The target was a bacterial YbaK/aminoacyl-tRNA synthetase-associated domain-containing protein.

Target sequence: MSVSEGVERGVVERLESAGAEYEMFEIDPDFADTAQFCEKYGFPLEKSGNTIVVASKRGAKKYCVCIVAAADRLDVNKRVKGLMEVSRASFASADETMELTGMMIGGVTPFGLPEDLPIYADAKLRDLDYVILGGGSRSFKLKMAPAELGKLGNLEFIEGLSLPPRGT

Starting minibinder: MKKLSKKQKEKLEIFLEYKRDFLSYKARLERKKNAILKSKEAKTKAGIKEVRLLEGYARAATKELNLFYEYFEDFMEENA

Folding the sequences together gives this model.
């Protein structure tokens, strides 16, 4: 069993323990990046979510996990900074992300994370009939109704978490 | 850069630290890949799969850096 298979099992265990309804499916890892995935597997880009780990950069070290639509940008400078109650926030490093999640950049999912790690999901995601999220590795994706995210005890839906793409 | 404010210098330091950490992460992925390519595993199904996975993670890391650049532009603009 590869390291990624252990992560994927943890993801499934968390989803099952939360009683979430989901579909998990294997993909070709060469097409795991959102645009390539959408083209190859026939999913609209606007229904993909992006999961980002954010770290405080001043004061006591704090972390949170944020989920926004892949077509949007996370508002780290104002919204997430305010939610974390810190004076400065930015993307967590690749090493911080791996230490917190056991997942590599490009495979991060909100499932299977420590339960004391806050998760903030953009409230706009609830307008979707389903969202596609990473499965913990580049070999799997998850499909679920956004309401199923709410079954995670450490997840909260947040108004105004995202900004539109730059250059629109 | 004599024009940078104290706040702008702090923001630049956050950017440079993230970039440095990112490049180190990518270098480690490349070293793992190259080690497999030099080994007996390079011709096995498992080794070929692992090399492709590492290449995919390296591409994902590049996409994450591009997202960070977009964040950094917002960060430097200091909108109210």
């Amino acid at each position: 069993m590869s390291v990624s298979e252990g992560v994927e099992r943890g993801v499934v265990e968390r989803l099952e323990s939360a009683g979430a309804e989901y579909e998990m499916f294997e993909i070709d890892p060469d097409f795991a990046d959102t645009a390539q995935f959408c083209e190859k597997y026939g999913f609209p880009l606007e229904k993909s979510g992006n999961t980002i780990v954010v770290a405080s950069k001043r004061g006591a070290k704090k972390y949170c996990v944020c989920i926004v639509a892949a077509a949007d940008r996370l508002d780290v400078n104002k919204r997430v900074k305010g939610l974390m109650e810190v004076s400065r926030a930015s993307f967590a490093s690749a090493d911080e992300t791996m230490e917190l999640t056991g997942m590599m950049i490009g495979g991060v999912t909100p499932f299977g994370l420590p339960e004391d790690l806050p998760i903030y999901a953009d409230a706009k995601l609830r307008d979707l009939d389903y969202v596609i999220l990473g499965g913990g590795s580049r070999s799997f994706k998850l499909k679920m109704a956004p309401a199923e995210l709410g079954k995670l005890g450490n997840l909260e839906f947040i108004e105004g978490l995202s900004l539109p793409p730059r250059g629109t | 850069m004599k024009k940078l404010s104290k706040k702008q210098k702090e923001k630049l330091e956050i950017f440079l630290e993230y970039k440095r950490d990112f490049l180190s992460y990518k270098a480690r992925l490349e070293r793992k890949k190259n080690a497999i390519l030099k080994s007996k595993e390079a011709k096995t199904k498992a080794g070929i799969k692992e090399v492709r996975l590492l290449e995919g993670y390296a591409r994902a890391a590049t996409k994450e850096l591009n997202l960070f650049y977009e964040y950094f532009e917002d960060f430097m603009e200091e909108n109210a």

All structures and binding outcomes were computed predictions, and none was measured.

The first round changed binder glutamate 10 to aspartate in helix 1 and glutamate 64 to glutamine in helix 2. The variant's affinity was estimated to be higher than that of the starting design. The shorter Asp10 kept the salt bridges to target Arg58 and Arg88 but no longer packed against Arg58. The neutral Gln64 stayed against target Ile105 while leaving Phe91. Neither substitution could be credited alone, and both passed into the new parent sequence.

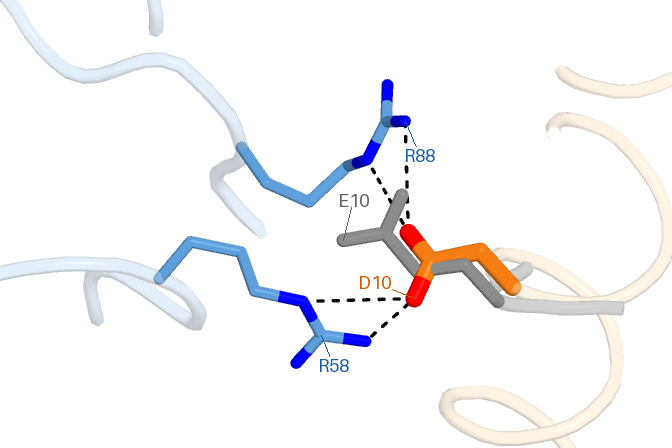
Glutamate 10 (gray) to aspartate (orange), with target Arg58 and Arg88 in blue. The close-ups each come from a single predicted structure, whose polar contacts are dashed; the text follows the consensus of the predictions, so the two can differ.

In the second round, changing tyrosine 25 to isoleucine in helix 1 left the binder's predicted hold far looser than the parent's. The tyrosine had touched target Ala94 and Ile105, whereas isoleucine reached only Ala94, and binder Arg52 lost its salt bridge to target Asp30. The reach of the aromatic ring probably mattered, and Tyr25 stayed.

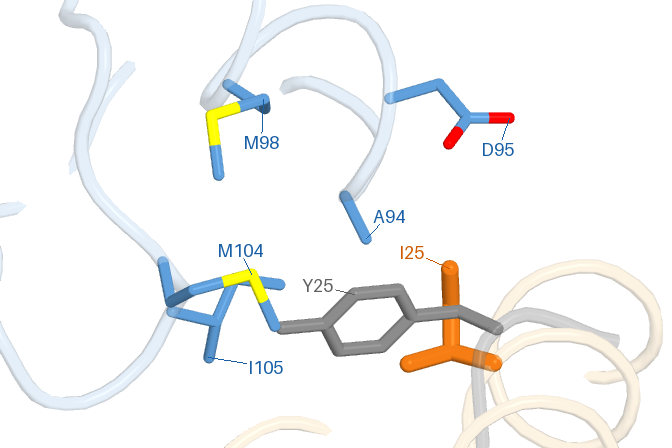
Tyrosine 25 to isoleucine, with target Ala94, Met104 and Ile105.

After glutamate 78 to aspartate in helix 2, computed affinity stood about level with that of the parent sequence. Glutamate had hydrogen-bonded to target Asn77 and rested against Lys78, while aspartate only grazed them. These contacts apparently contributed little, and the substitution was not kept.

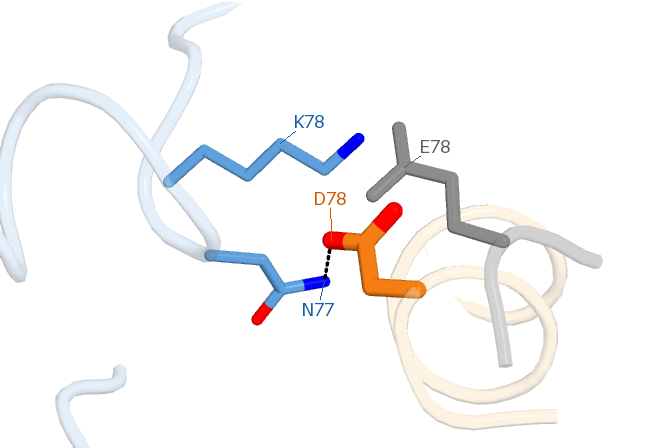
Glutamate 78 to aspartate, beside target Asn77 and Lys78.

With leucine 67 changed to methionine in helix 2, the binder was predicted to stick much as before. Methionine preserved the contact with target Phe91 but not with Ile52, and binder Tyr71 also parted from that phenylalanine. Either hydrophobic side chain seemed adequate, and the parent retained leucine.

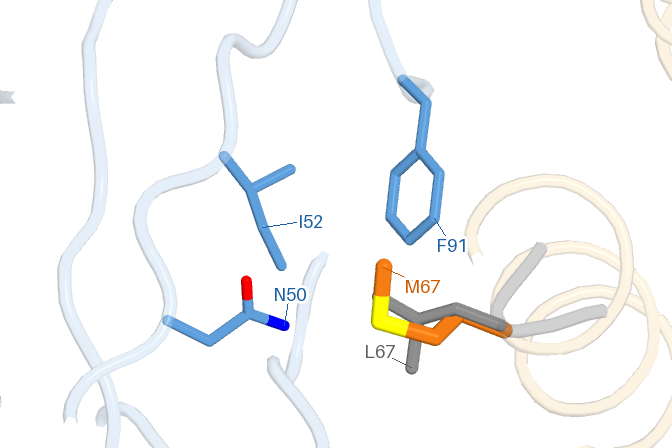
Leucine 67 to methionine, with target Asn50, Ile52 and Phe91.

The fifth round changed aspartate 10 to lysine, and estimated affinity was lower than the parent's. The salt bridges to target Arg58 and Arg88 disappeared, leaving only a faint contact with Arg88. A positive side chain was presumably a poor neighbour for these arginines, and Asp10 remained.

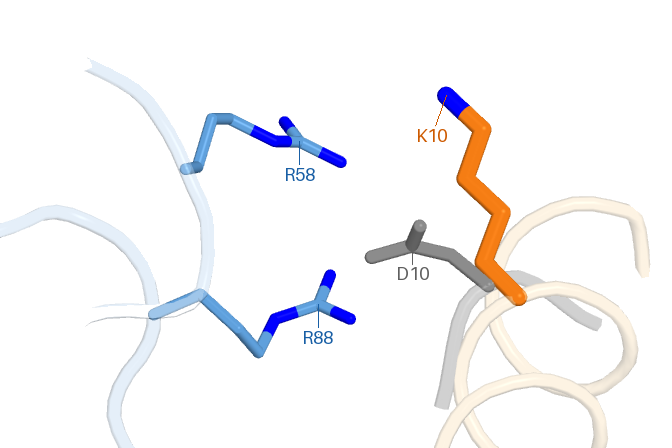
Aspartate 10 to lysine, beside target Arg58 and Arg88.

Changing tyrosine 71 to asparagine in helix 2 left the modelled hold tighter. Tyrosine had lain against target Val76, Asn77, Ser90 and Phe91, with hydrogen bonds to Asn77 and the Ala89 backbone. Asparagine gave up that packing but bonded to target Asn77 through both side chain and backbone, and binder Lys11 gained a hydrogen bond to the same residue. A compact polar group may have fitted this target loop more comfortably. Asn71 joined the parent sequence.

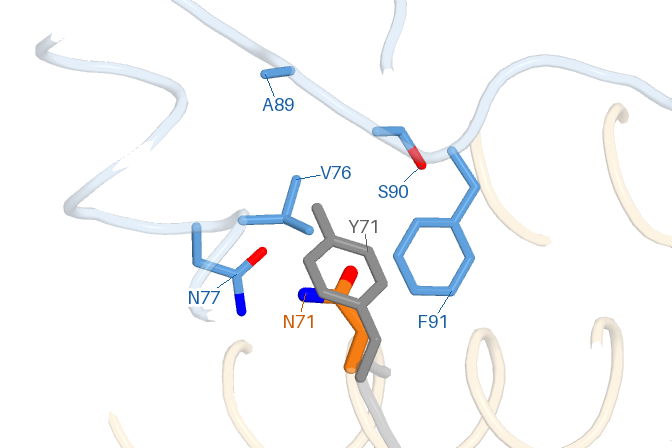
Tyrosine 71 to asparagine, with target Val76, Asn77, Ala89, Ser90 and Phe91.

After phenylalanine 22 to glutamine in helix 1, predicted affinity stood above that of the parent. Packing against target Ala94 and Ile105 gave way to a hydrogen bond with the Ala94 backbone, which plausibly suited an amide. Binder Tyr18 and Asp21 also gained contacts with target Ala92 and Ser93, respectively, and binder Glu70 formed a salt bridge with target Arg73. Gln22 was carried forward.

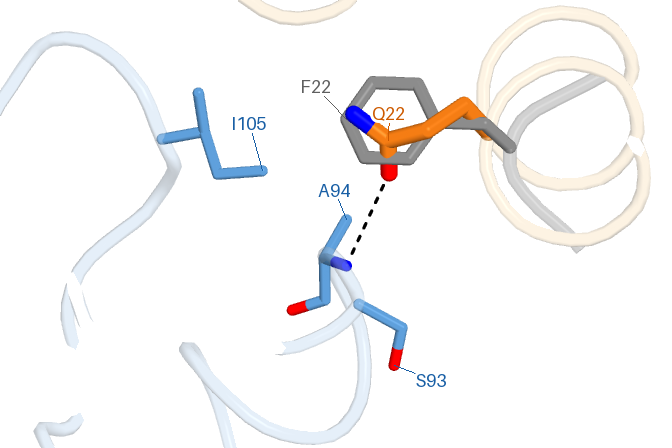
Phenylalanine 22 to glutamine, near target Ser93, Ala94 and Ile105.

The eighth round changed lysine 63 to isoleucine in helix 2, and the binder was expected to stick about as well as before. Lysine had only skirted target Asp33 and Thr34. Isoleucine settled against Asp33, but the bridge from binder Glu70 to target Arg73 was lost, perhaps offsetting the gain. The parent was unchanged.

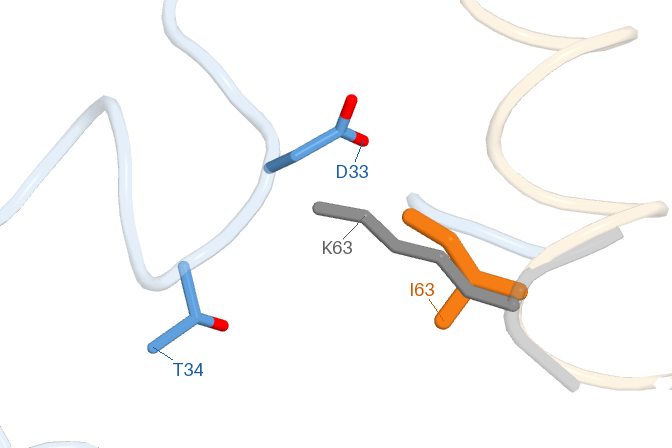
Lysine 63 to isoleucine, with target Asp33 and Thr34.

For aspartate 10 to tyrosine, affinity was estimated to be lower than that of the parent sequence. The ring lay against target Arg58 and Arg88, and the tyrosine hydrogen-bonded to the Lys57 backbone, but the salt bridges were gone. Together with the lysine result, this suggested that the site preferred a negative charge. Aspartate was retained.

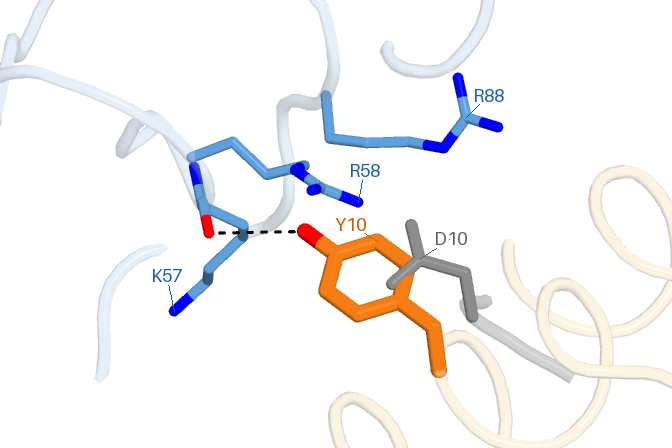
Aspartate 10 to tyrosine, with target Lys57, Arg58 and Arg88.

The tenth round combined glutamine 22 to methionine with tyrosine 25 to isoleucine, leaving the predicted hold looser. Met22 touched target Ile105 but lacked the hydrogen bond to the Ala94 backbone. Ile25 kept target Ala94 and lost Met104, which tyrosine contacted in this parent. The earlier isoleucine result made position 25 a likely contributor, although the effects could not be separated here. Neither substitution was kept.

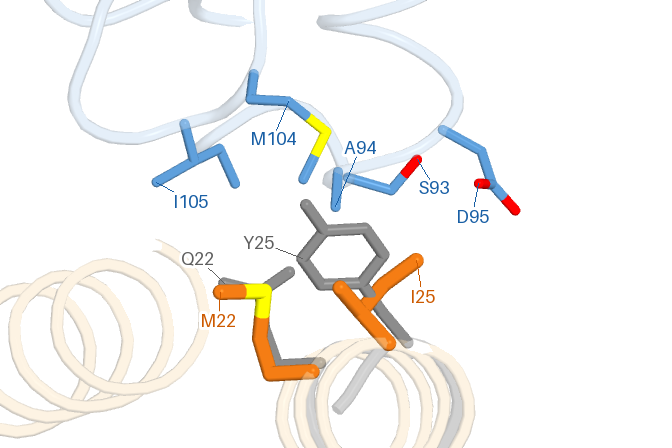
Glutamine 22 to methionine and tyrosine 25 to isoleucine, with target Ala94, Met104 and Ile105.

Following alanine 60 to serine in helix 2, computed affinity stood roughly level with the parent's. Serine maintained the contact with target Ile105 and added hydrogen bonds to Asp33 and Arg138. Those bonds may only have repaid the cost of taking a hydroxyl out of water. Ala60 stayed.

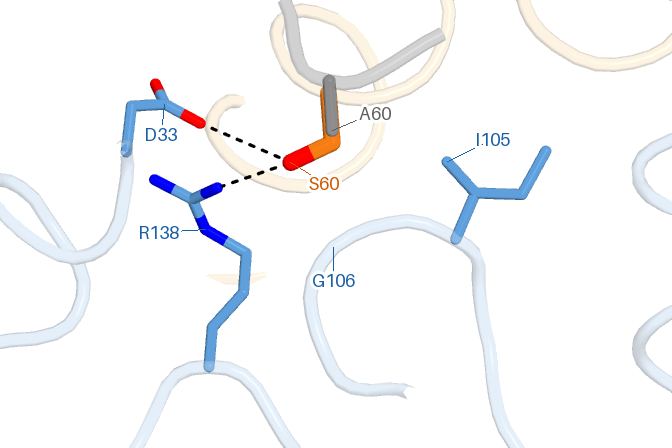
Alanine 60 to serine, among target Asp33, Ile105 and Arg138.

Changing aspartate 74 to proline in helix 2 was predicted to make the binder stick less tightly. Salt bridges to target Arg73 and Arg166 were replaced by simple packing against Arg166. Proline carries no charge and lacks the backbone hydrogen that a helix uses for bonding, so both pairing and local shape may have suffered. The substitution was dropped.

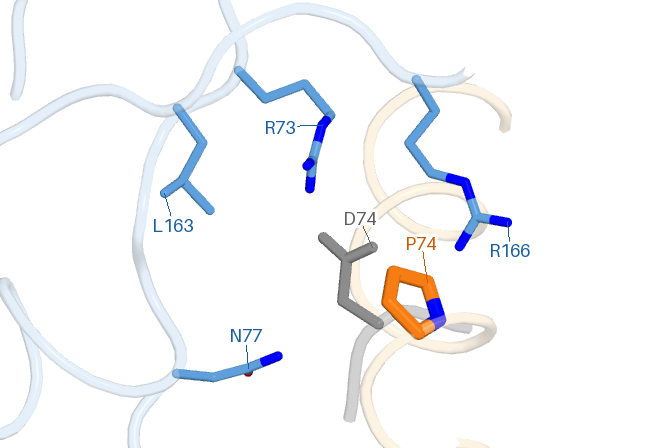
Aspartate 74 to proline, with target Arg73 and Arg166.

The thirteenth round changed lysine 7 to tryptophan in helix 1, giving an estimated affinity close to the parent's. Both side chains merely brushed target Arg88, suggesting a position too peripheral for bulk or charge to matter much. Lysine remained.

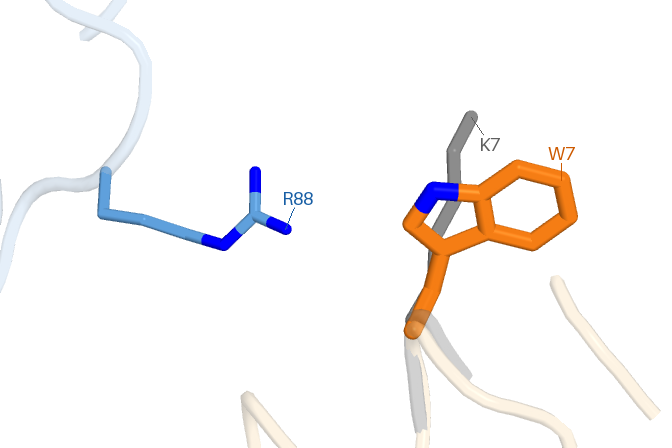
Lysine 7 to tryptophan, near target Arg88.

The substitution of tyrosine 18 to proline in helix 1 left the modelled hold far looser. Tyrosine had stretched across target Phe91, Ala92 and Ser93, whereas proline scarcely reached Ser90. Binder Asp10 and Glu13 also lost their respective bridges to target Arg88 and Arg58, consistent with a disturbed helix as well as a missing ring. The parent kept Tyr18.

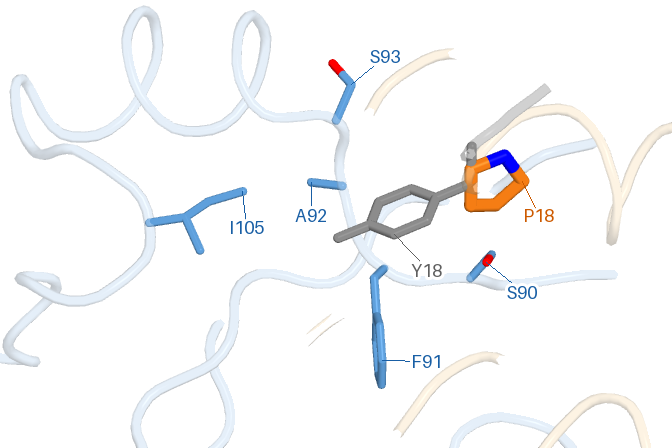
Tyrosine 18 to proline, with target Ser90, Phe91, Ala92 and Ser93.

After isoleucine 14 to tyrosine in helix 1, predicted affinity stood below that of the parent sequence. Isoleucine had nestled against target Lys57, Arg58 and Arg88. Tyrosine added a hydrogen bond to the Lys57 backbone but lost contact with Arg58, whose bridge to binder Glu13 also broke. The ring was possibly too bulky here, and it was not adopted.

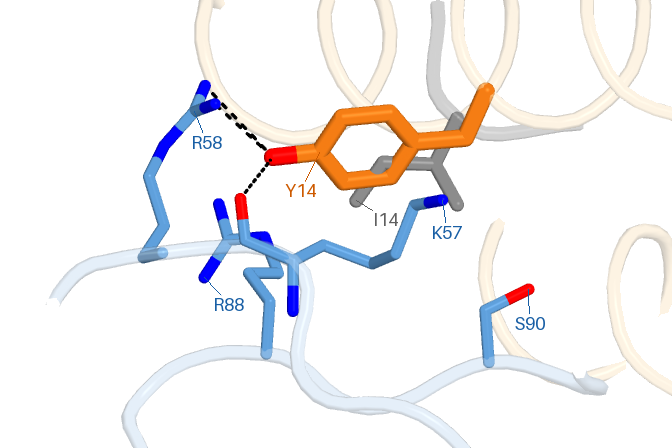
Isoleucine 14 to tyrosine, among target Lys57, Arg58 and Arg88.

With arginine 59 changed to valine in helix 2, the binder was expected to stick much as before. Arginine had paired with target Asp33 while sitting near the positive Arg138, and valine hardly met Asp33. Removing an attraction and a repulsion together may have left little net effect. Arg59 stayed.

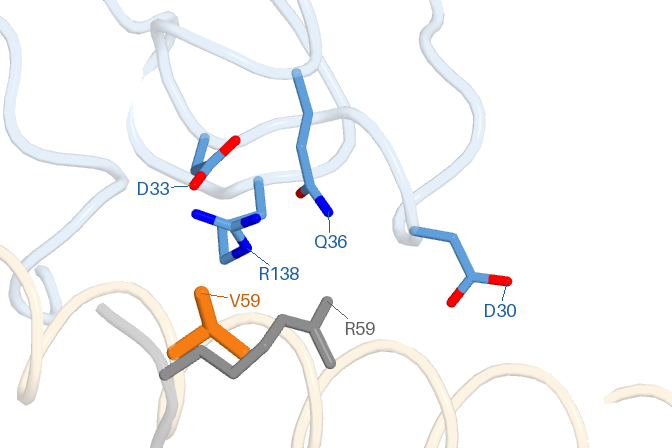
Arginine 59 to valine, with target Asp30, Asp33 and Arg138.

The seventeenth round changed lysine 11 to methionine in helix 1, and estimated affinity was higher than the parent's. Methionine lost lysine's hydrogen bond to target Asn77 and only grazed Asn77 and Arg88, so its own contacts did not explain the result. The benefit may have been indirect: binder Phe68 and Asn71 came against target Val76, and Asn71 exchanged a hydrogen bond to target Asn77 for one to the Leu74 backbone. Met11 entered the parent sequence.

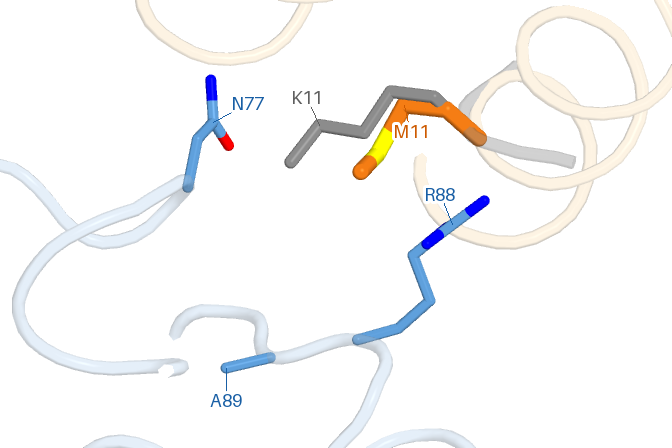
Lysine 11 to methionine, near target Asn77, Arg88 and Ala89.

Changing glutamate 73 to isoleucine in helix 2 left the predicted hold about as it was. Isoleucine still leaned on target Arg166 but could not form glutamate's salt bridge. Binder Asp74 and Glu77 also paired with that arginine, perhaps making the bridge dispensable. The substitution was not kept.

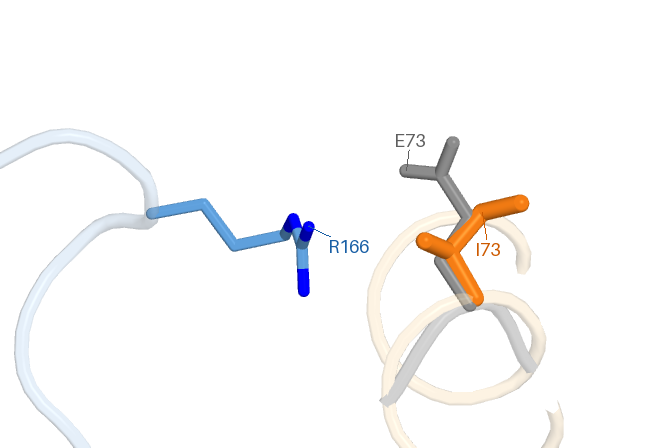
Glutamate 73 to isoleucine, beside target Arg166.

The best design overall came from the seventeenth round. It carried Asp10, Met11, Gln22, Gln64 and Asn71, and was predicted to bind far better than the starting design, with a confidently modelled interface.

Final sequence: MKKLSKKQKDMLEIFLEYKRDQLSYKARLERKKNAILKSKEAKTKAGIKEVRLLEGYARAATKQLNLFYENFEDFMEENA

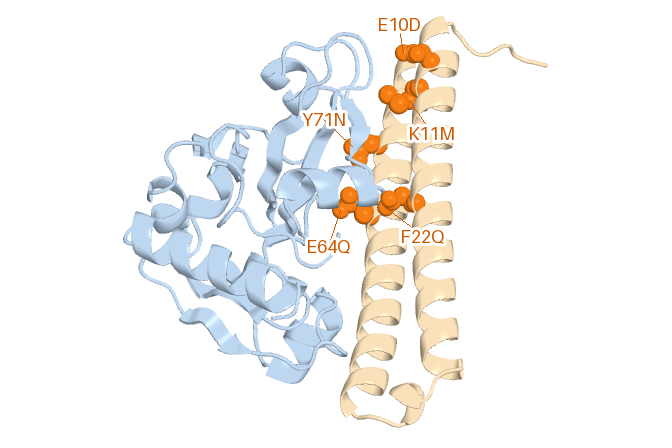
The whole final complex, with the target in pale blue, the binder in pale orange and the side chains that differ from the start as orange spheres.

The predictions favored a binder that met the target's arginines with acids: Asp10 opposite target Arg58 and Arg88, and Asp74 opposite target Arg73 and Arg166. Along helix 1, they favored a compact hydrophobic Ile14, an aromatic Tyr18 over target Phe91 to Ser93, and an aromatic Tyr25 beside target Ala94. Amides were preferred to rings at binder positions 22 and 71, where they could bond to the target's backbone, and methionine was preferred to lysine at position 11. Gln64 was favored only in combination with Asp10.

Binder positions 7, 59, 60, 63, 67, 73 and 78 each tolerated the substitution tried, without clear predicted gain. The models argued against losing the negative charge at position 10, placing a bulky ring at 14, trading the ring at 25 for a shorter branched side chain, or putting proline into the helices at 18 or 74.